The target is a pentatricopeptide repeat-containing protein from Pentapetalae.

Target sequence: MVNDYRLEPGYRHYACMVDLLGRSGRLKEAAWFIENMPIEPDALLWGTLLAACKVHGDMELGKLAAEKVMELKPCDAGTYVSLSNICADVGQWEEVLKIRSQMKGTDVRKEPGWSLV

Starting binder sequence: SPNVMIFILIKNGEEYTYIISPDNPPEIDDEDLDLITKAFFKFMQKVKNGEDVEEDEDEDGIKYLRATIDIDGKDVTVYAFEDKDGNPVFIIEQ

Predicted starting complex, target first:
Amino acid sequence: MVNDYRLEPGYRHYACMVDLLGRSGRLKEAAWFIENMPIEPDALLWGTLLAACKVHGDMELGKLAAEKVMELKPCDAGTYVSLSNICADVGQWEEVLKIRSQMKGTDVRKEPGWSLV
Amino acid sequence: SPNVMIFILIKNGEEYTYIISPDNPPEIDDEDLDLITKAFFKFMQKVKNGEDVEEDEDEDGIKYLRATIDIDGKDVTVYAFEDKDGNPVFIIEQ
Repeated sequence: MVNDYRLEPGYRHYACMVDLLGRSGRLKEAAWFIENMPIEPDALLWGTLLAACKVHGDMELGKLAAEKVMELKPCDAGTYVSLSNICADVGQWEEVLKIRSQMKGTDVRKEPGWSLV
Repeated sequence: SPNVMIFILIKNGEEYTYIISPDNPPEIDDEDLDLITKAFFKFMQKVKNGEDVEEDEDEDGIKYLRATIDIDGKDVTVYAFEDKDGNPVFIIEQ
């Protein structure tokens, strides 16, 4: 038995810390935080890091973030579009094509009309 | 329900409070952000591992956790509890 008092910050609290670090340009710290948080990160959290990498010019970490986005499977078309736009904005065109291919080949809800470019 | 974290930094006898929320992230200088992130993560790792974290109670009966962590060669004491609304509160004392 560890201890009786339990202090458990939630996903949203950890996400706030990542956003704060990303906006401040502490990108490696943000990535490390995502990798080590006790709650599973989603694709949009990694996408937030990717966008911050574009703003602050970190290409290598941006590539890592984009790969993490691709490993996670969004559940709706809006999320796929948002991630595709983020990847395009940072010049990750292989990831754009992969996201669009995943959207076409998966059970994605709503917003039909997406097509390969 | 609670969606904020409250950090209270005590530095050279002066108190600085930061309320971190998804809707209104605070403006925070690099030095304070560095202290908060290192203290938060190292403290929560100690809590998770059950290592050198003390449980105590203040005079009003409010339970809190306490640990001393090393940040860049300095001993930093962290106190953590939930306020009456359930928001996590961290007091970081250098």

Every structure and outcome described here comes from computational prediction, and none has been measured.

The first variant combines F40W, K63I and P88L. In the starting binder, F40 on the first helix lies against target P9, Y14 and F33, while the strand residues K63 and P88 meet target Y5 and H13, respectively. The variant ranks about level with the start, which remains the running best. All three positions keep their partners, with W40 also reaching target M17 and L88 reaching target P9. The added contact brings no evident net gain.

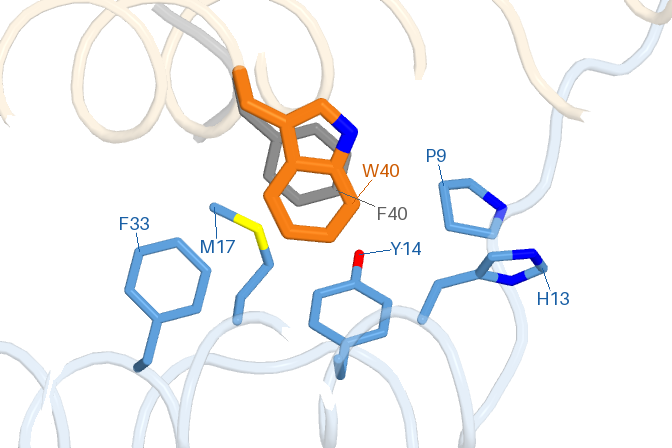
F40W beside target P9, H13, Y14, M17 and F33, with the old side chain gray, the new one orange and target residues blue, as in all the close-ups. Throughout, dashed lines are the polar contacts of just the one model drawn; the text follows the consensus of the predictions, so the two can differ.

Next come S21T, D30E and K48Y. Binder S21, in a loop, grazes target C16. On the first helix, D30 has a backbone hydrogen bond with target R26, and K48 has no lasting partner. The predicted effect is positive, and all three substitutions enter the running best. Y48 rests against target P38, whereas T21 and E30 only brush target R23 and R26. An aromatic ring against proline is a plausible source of the gain, though the substitutions cannot be credited separately.

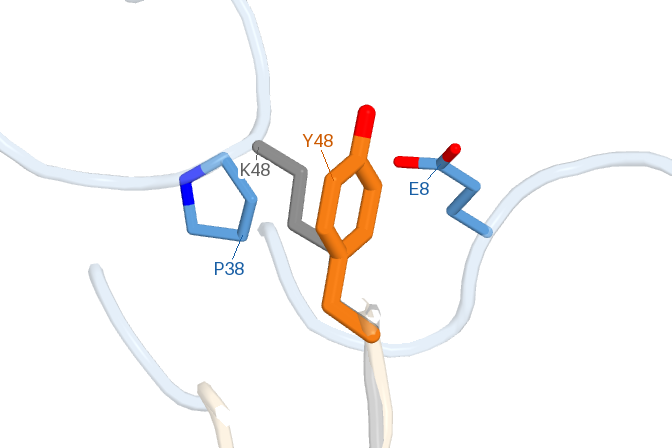
K48Y near target E8 and P38, with the old binder superimposed on the new pose.

L33A, F41W and Y48R all alter the binder's first helix, where L33 touches target L20 and R26, F41 touches target W32, F33 and N36, and Y48 touches target P38. This variant ranks lower and is set aside. W41 adds target M37, and R48 keeps P38 while hydrogen bonding to target Y14, but A33 only skims target S24. The lost leucine contacts may outweigh the additions.

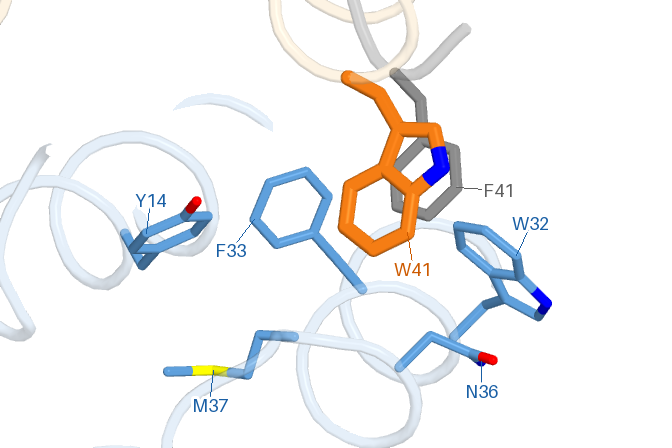
F41W among target Y14, W32, F33, N36 and M37.

L33V, on its own, shortens the binder side chain that meets target L20 and R26. The predicted effect is negative. Valine keeps both partners, but the binder's loop loses a contact from I20 to target C16 and a backbone hydrogen bond from P22 to target R23. Leucine's longer reach may seat this region better, and valine is also less suited to a helix.

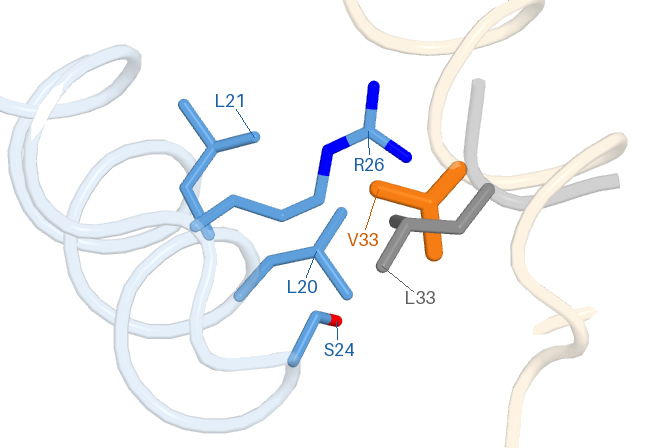
L33V with target L20, L21, S24 and R26.

One helical turn along, T37V replaces a hydroxyl with a methyl group where the binder touches target L21 and F33. The variant ranks below the running best. V37 retains L21 but loses F33, and binder I36 and M44 lose target M17 and Y14, respectively. Although the surroundings are largely nonpolar, threonine seems to let the helix settle against them better.

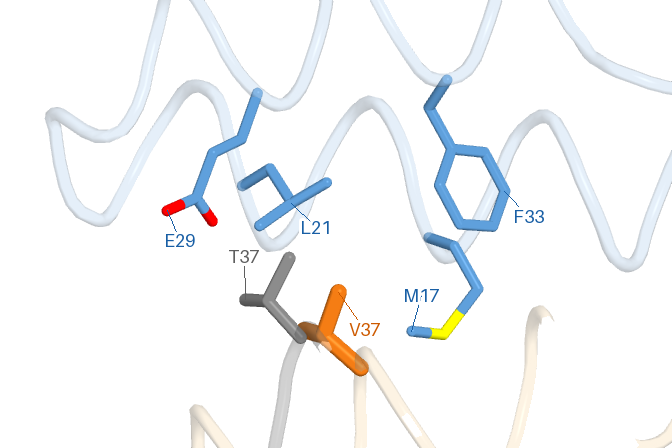
T37V with target M17, L21, E29 and F33.

M5K puts a charge on the binder's first strand, where methionine lies against target H13 and C16. Its predicted effect is negative. K5 keeps C16 and forms a salt bridge with target D19, but it leaves H13 and the binder changes position. The ion pair apparently does not repay the loss of methionine's nonpolar fit.

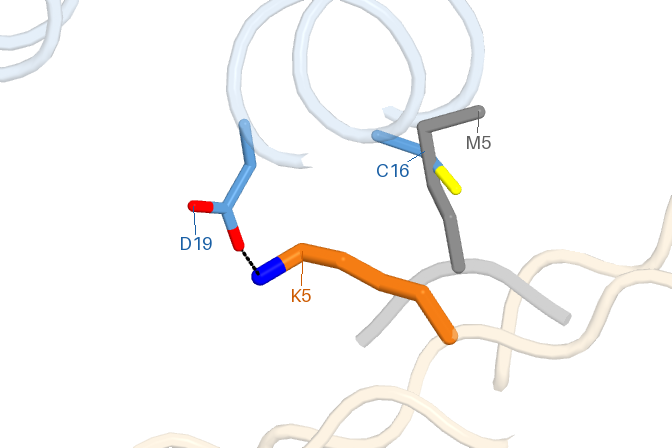
M5K near target C16 and D19, with the old binder superimposed on the new pose.

Three binder phenylalanines change in F7H, F40Y and F41L. F7, on the first strand, touches target M17; F40 now lies among target H13, Y14, M17 and F33; and F41 meets target W32, F33 and N36. The variant ranks far lower. The binder moves, H7 trades M17 for target L20, Y40 loses Y14, and L41 loses N36. Making this cluster more polar and trimming it probably spoils its fit, but no single substitution can be blamed.

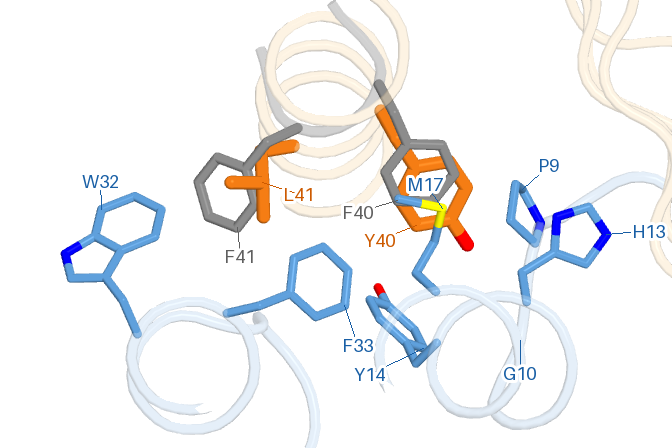
F40Y and F41L with target P9, G10, H13, Y14, M17, W32 and F33.

P25L changes a binder loop residue that rests against target R23. The variant ranks higher and becomes the running best. L25 still meets R23, and backbone hydrogen bonds appear between binder T21 and target R23 and between binder G86 and target R12, although binder I20 and I28 lose contacts. Removing proline's constraint may let the loop settle more favorably around the arginine.

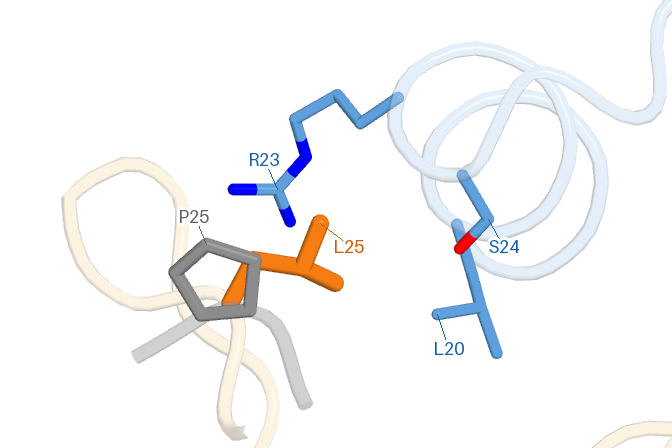
P25L beside target L20, R23 and S24.

F40I removes the binder ring that sits among target H13, Y14, M17 and F33. The predicted effect is negative. Isoleucine holds only M17, and binder T37 loses target L21. The site seems to need a broad aromatic side chain, since a compact branched one cannot span the target's rings.

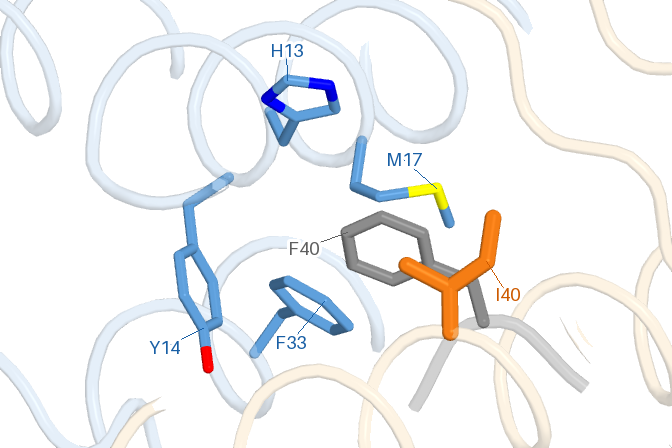
F40I with target H13, Y14, M17 and F33.

F41W is now tried alone, at the binder position facing target W32, F33 and N36. This variant ranks higher, so W41 is carried forward. Tryptophan keeps those partners and extends to target Y14 and M37, presumably filling more of the aromatic patch. Its earlier appearance with L33A and Y48R shows how a useful substitution can be hidden by its companions.

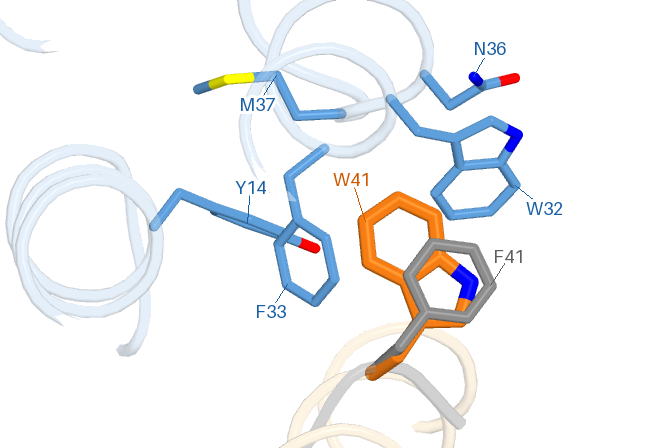
F41W as a single substitution, with target Y14, W32, F33, N36 and M37.

F90Y adds a hydroxyl to a ring on the binder's last strand that touches target H13. The ranking is essentially unchanged, and F90 stays. Y90 keeps the contact and hydrogen bonds to H13, as does binder E82. These bonds may do little more than replace ones the same groups would make with water.

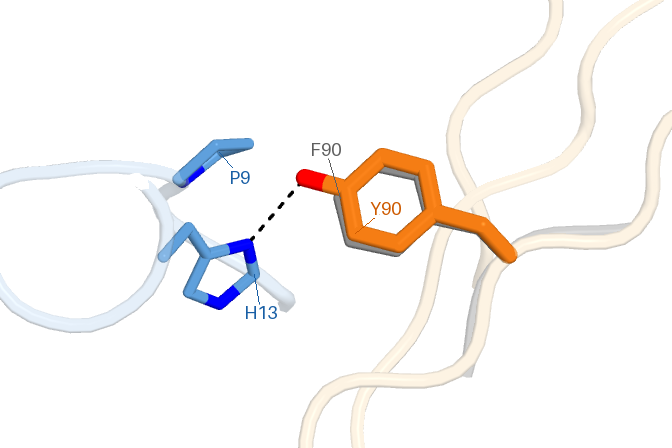
F90Y beside target P9 and H13.

The next variant carries E30D, K63P and P88L. In the running best, binder E30 has a backbone hydrogen bond with target R26, K63 forms a salt bridge with target D4, and P88 lies against target R12 and H13. Together the substitutions rank lower. D30 keeps its bond, but P63 exchanges the salt bridge for contact with target Y5, L88 leaves R12 for target L7 and P9 while keeping H13, and the binder sits differently. Either strand substitution could be responsible, and proline fits poorly within most strands.

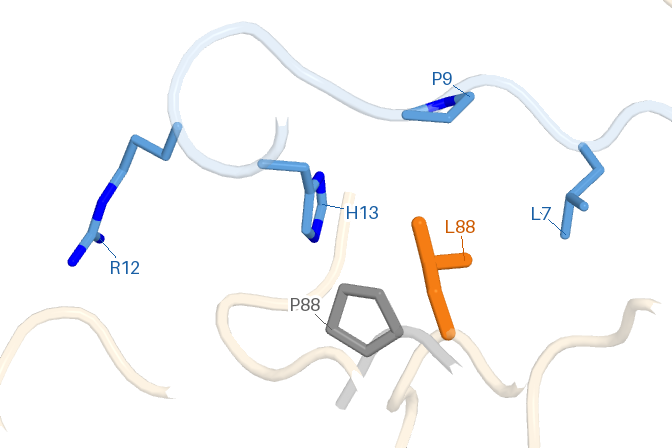
P88L, in the combined variant, with target L7, P9, R12 and H13.

P88L alone tests the binder proline next to target R12 and H13. The predicted effect is negative. L88 touches target P9 and H13, the binder is displaced, and both the bond from binder T21 to target R23 and the contact from binder I36 to target M17 disappear. Leucine was tolerated in the first variant, so its cost probably depends on context: here it seems to disturb an arrangement the binder has since acquired.

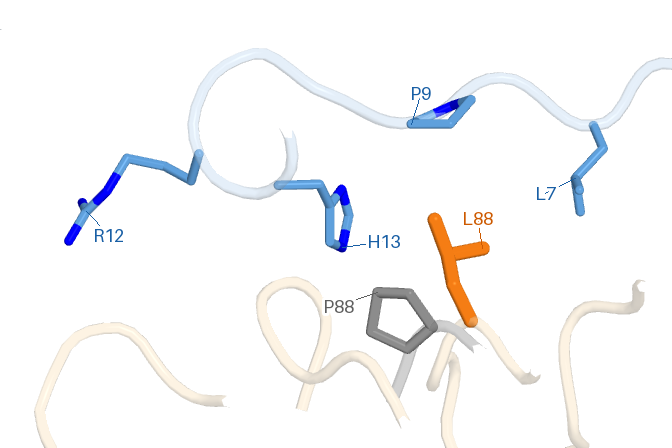
P88L as a single substitution, with target L7, P9, R12 and H13.

I36Q places a polar amide on the first helix, where the binder's isoleucine touches target M17. The variant ranks far below the running best. Q36 finds no consistent partner, the binder is repositioned, and the salt bridge between binder E82 and target R12 is lost. A nonpolar side chain here likely helps anchor the helix against the methionine.

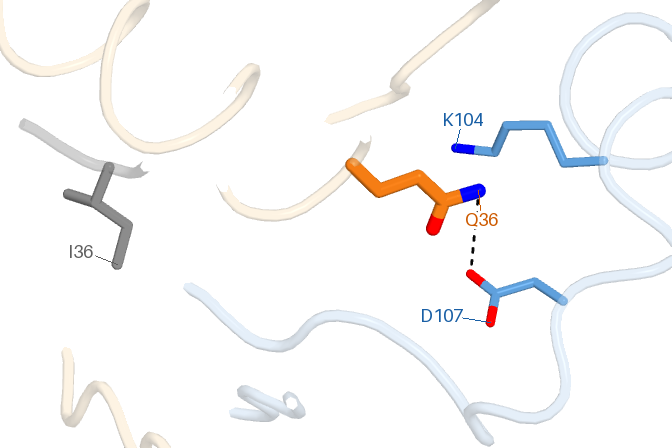
I36Q with target K104 and D107, the old binder superimposed on the new pose.

F81W enlarges a binder strand residue that only grazes target L7. The predicted effect is neutral, and the substitution is not kept. W81 meets target Y5, as do binder K84 and the backbone of binder E82, while binder E55 forms a salt bridge with target R6. These contacts with a target loop do not explain why the ranking stays level.

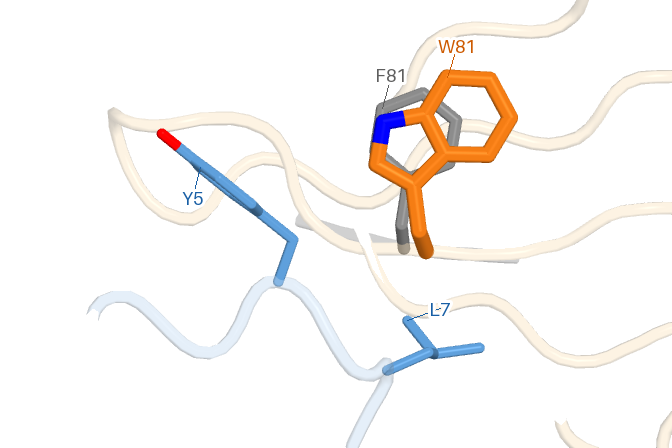
F81W near target Y5 and L7.

L25Q makes the binder's loop residue against target R23 polar. It ranks about the same as the running best, which retains leucine. Q25 keeps R23, adds target L20 and hydrogen bonds to target S24. That glutamine serves as well as leucine suggests that length or freedom from proline matters more here than hydrophobicity.

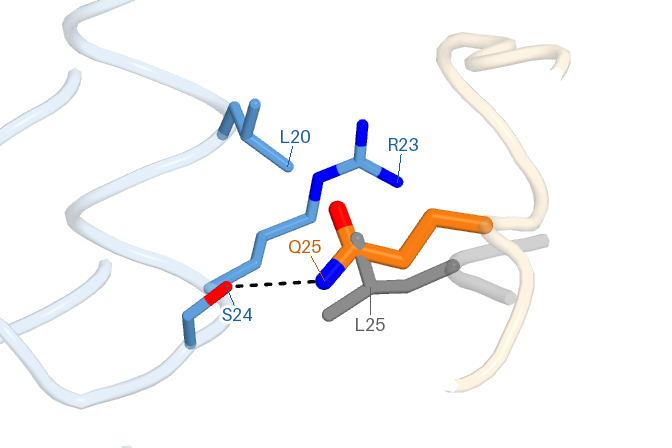
L25Q beside target L20, R23 and S24.

F7L, F40Y and L65V are made together. Binder F7 touches target M17, F40 touches target H13, Y14, M17 and F33, and the strand residue L65 touches target Y5 and P9. The predicted effect is strongly negative. L7 of the binder leaves M17 and only brushes target L20, and V65 loses Y5. Y40 keeps its partners and hydrogen bonds to the backbone of H13 and Y14. Both variants that replace F7 and introduce Y40 fare very poorly, so lost cover on M17 and the added hydroxyl are both suspects.

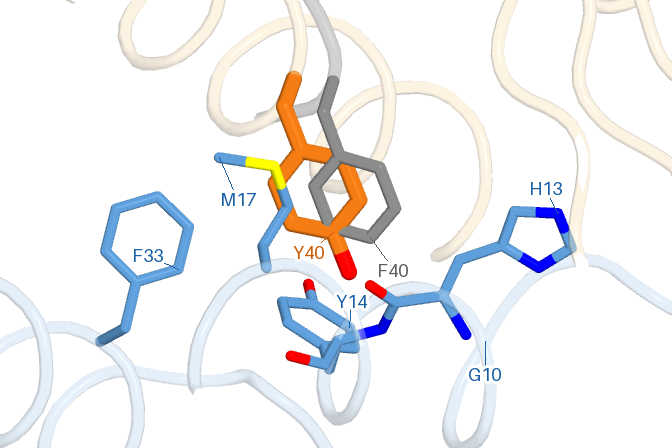
F40Y with target G10, H13, Y14, M17 and F33.

Another variant joins L25V, L33A and Y64R. Binder L25 meets target R23, L33 meets target L20 and R26, and the strand residue Y64 has only slight contact with target L7. It ranks far lower. V25 touches L20 and R23, but A33 scarcely reaches R26, R64 has no stable partner, and binder T21 loses its bond to R23. The result agrees with the other variants that shorten L33, though the accompanying substitutions may contribute.

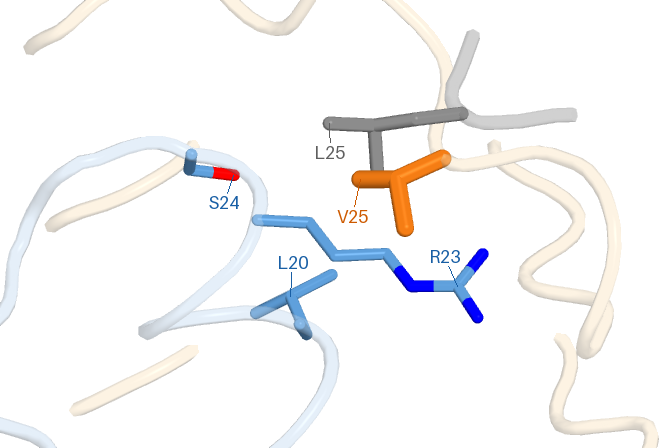
L25V beside target L20, R23 and S24.

W41G strips away the binder side chain that spans target Y14, W32, F33, N36 and M37. The predicted effect is negative. Glycine retains only a faint contact with F33, leaving the patch largely uncovered, and it may also loosen the helix.

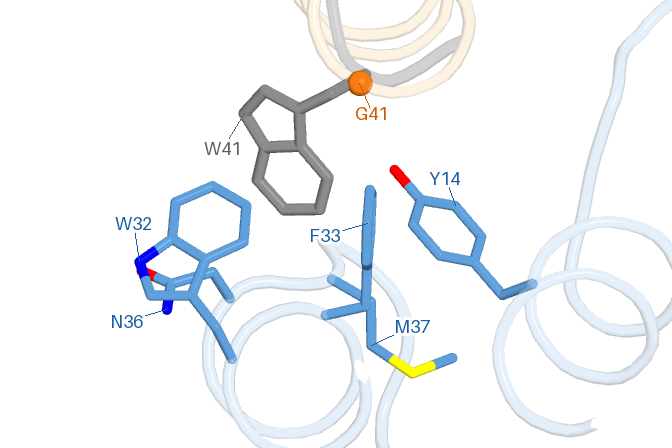
W41G with target Y14, W32, F33, N36 and M37.

The best design overall carries S21T, P25L, D30E, F41W and K48Y. It ranks far higher than the start, and its interface is predicted with confidence.

Final binder sequence: SPNVMIFILIKNGEEYTYIITPDNLPEIDEEDLDLITKAFWKFMQKVYNGEDVEEDEDEDGIKYLRATIDIDGKDVTVYAFEDKDGNPVFIIEQ

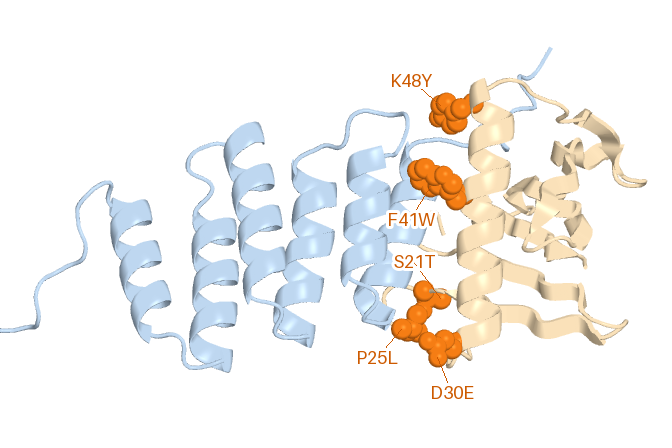
The whole final complex, with the target pale blue, the binder pale orange and the side chains that differ from the start shown as orange spheres.

The predictions favor a binder that lays a largely nonpolar helix face across target Y14, M17, L20, L21, W32 and F33. On that helix they favor leucine at 33, isoleucine at 36, threonine at 37, phenylalanine at 40 and tryptophan at 41. Y48, which in the final model meets target P38 and I39 and hydrogen bonds to the backbone of target P9, also appears useful, though it was never tested alone.

Around the helix, the models favor binder M5 and P88 near target H13, and are consistent with keeping binder F7 against target M17. Binder position 25 does better with leucine than proline beside target R23, and accepts glutamine too. Predicted salt bridges join binder D34, K63 and E82 to target R26, D4 and R12, respectively, but their individual worth is untested.

The changes to avoid, on these predictions, are smaller side chains at binder positions 33, 40 and 41, glutamine at 36, lysine at 5, valine at 37 and, in the final design, leucine at 88. Extra hydrogen bonds or salt bridges do not by themselves raise the ranking; a close fit over the target's nonpolar and aromatic surface appears to matter more.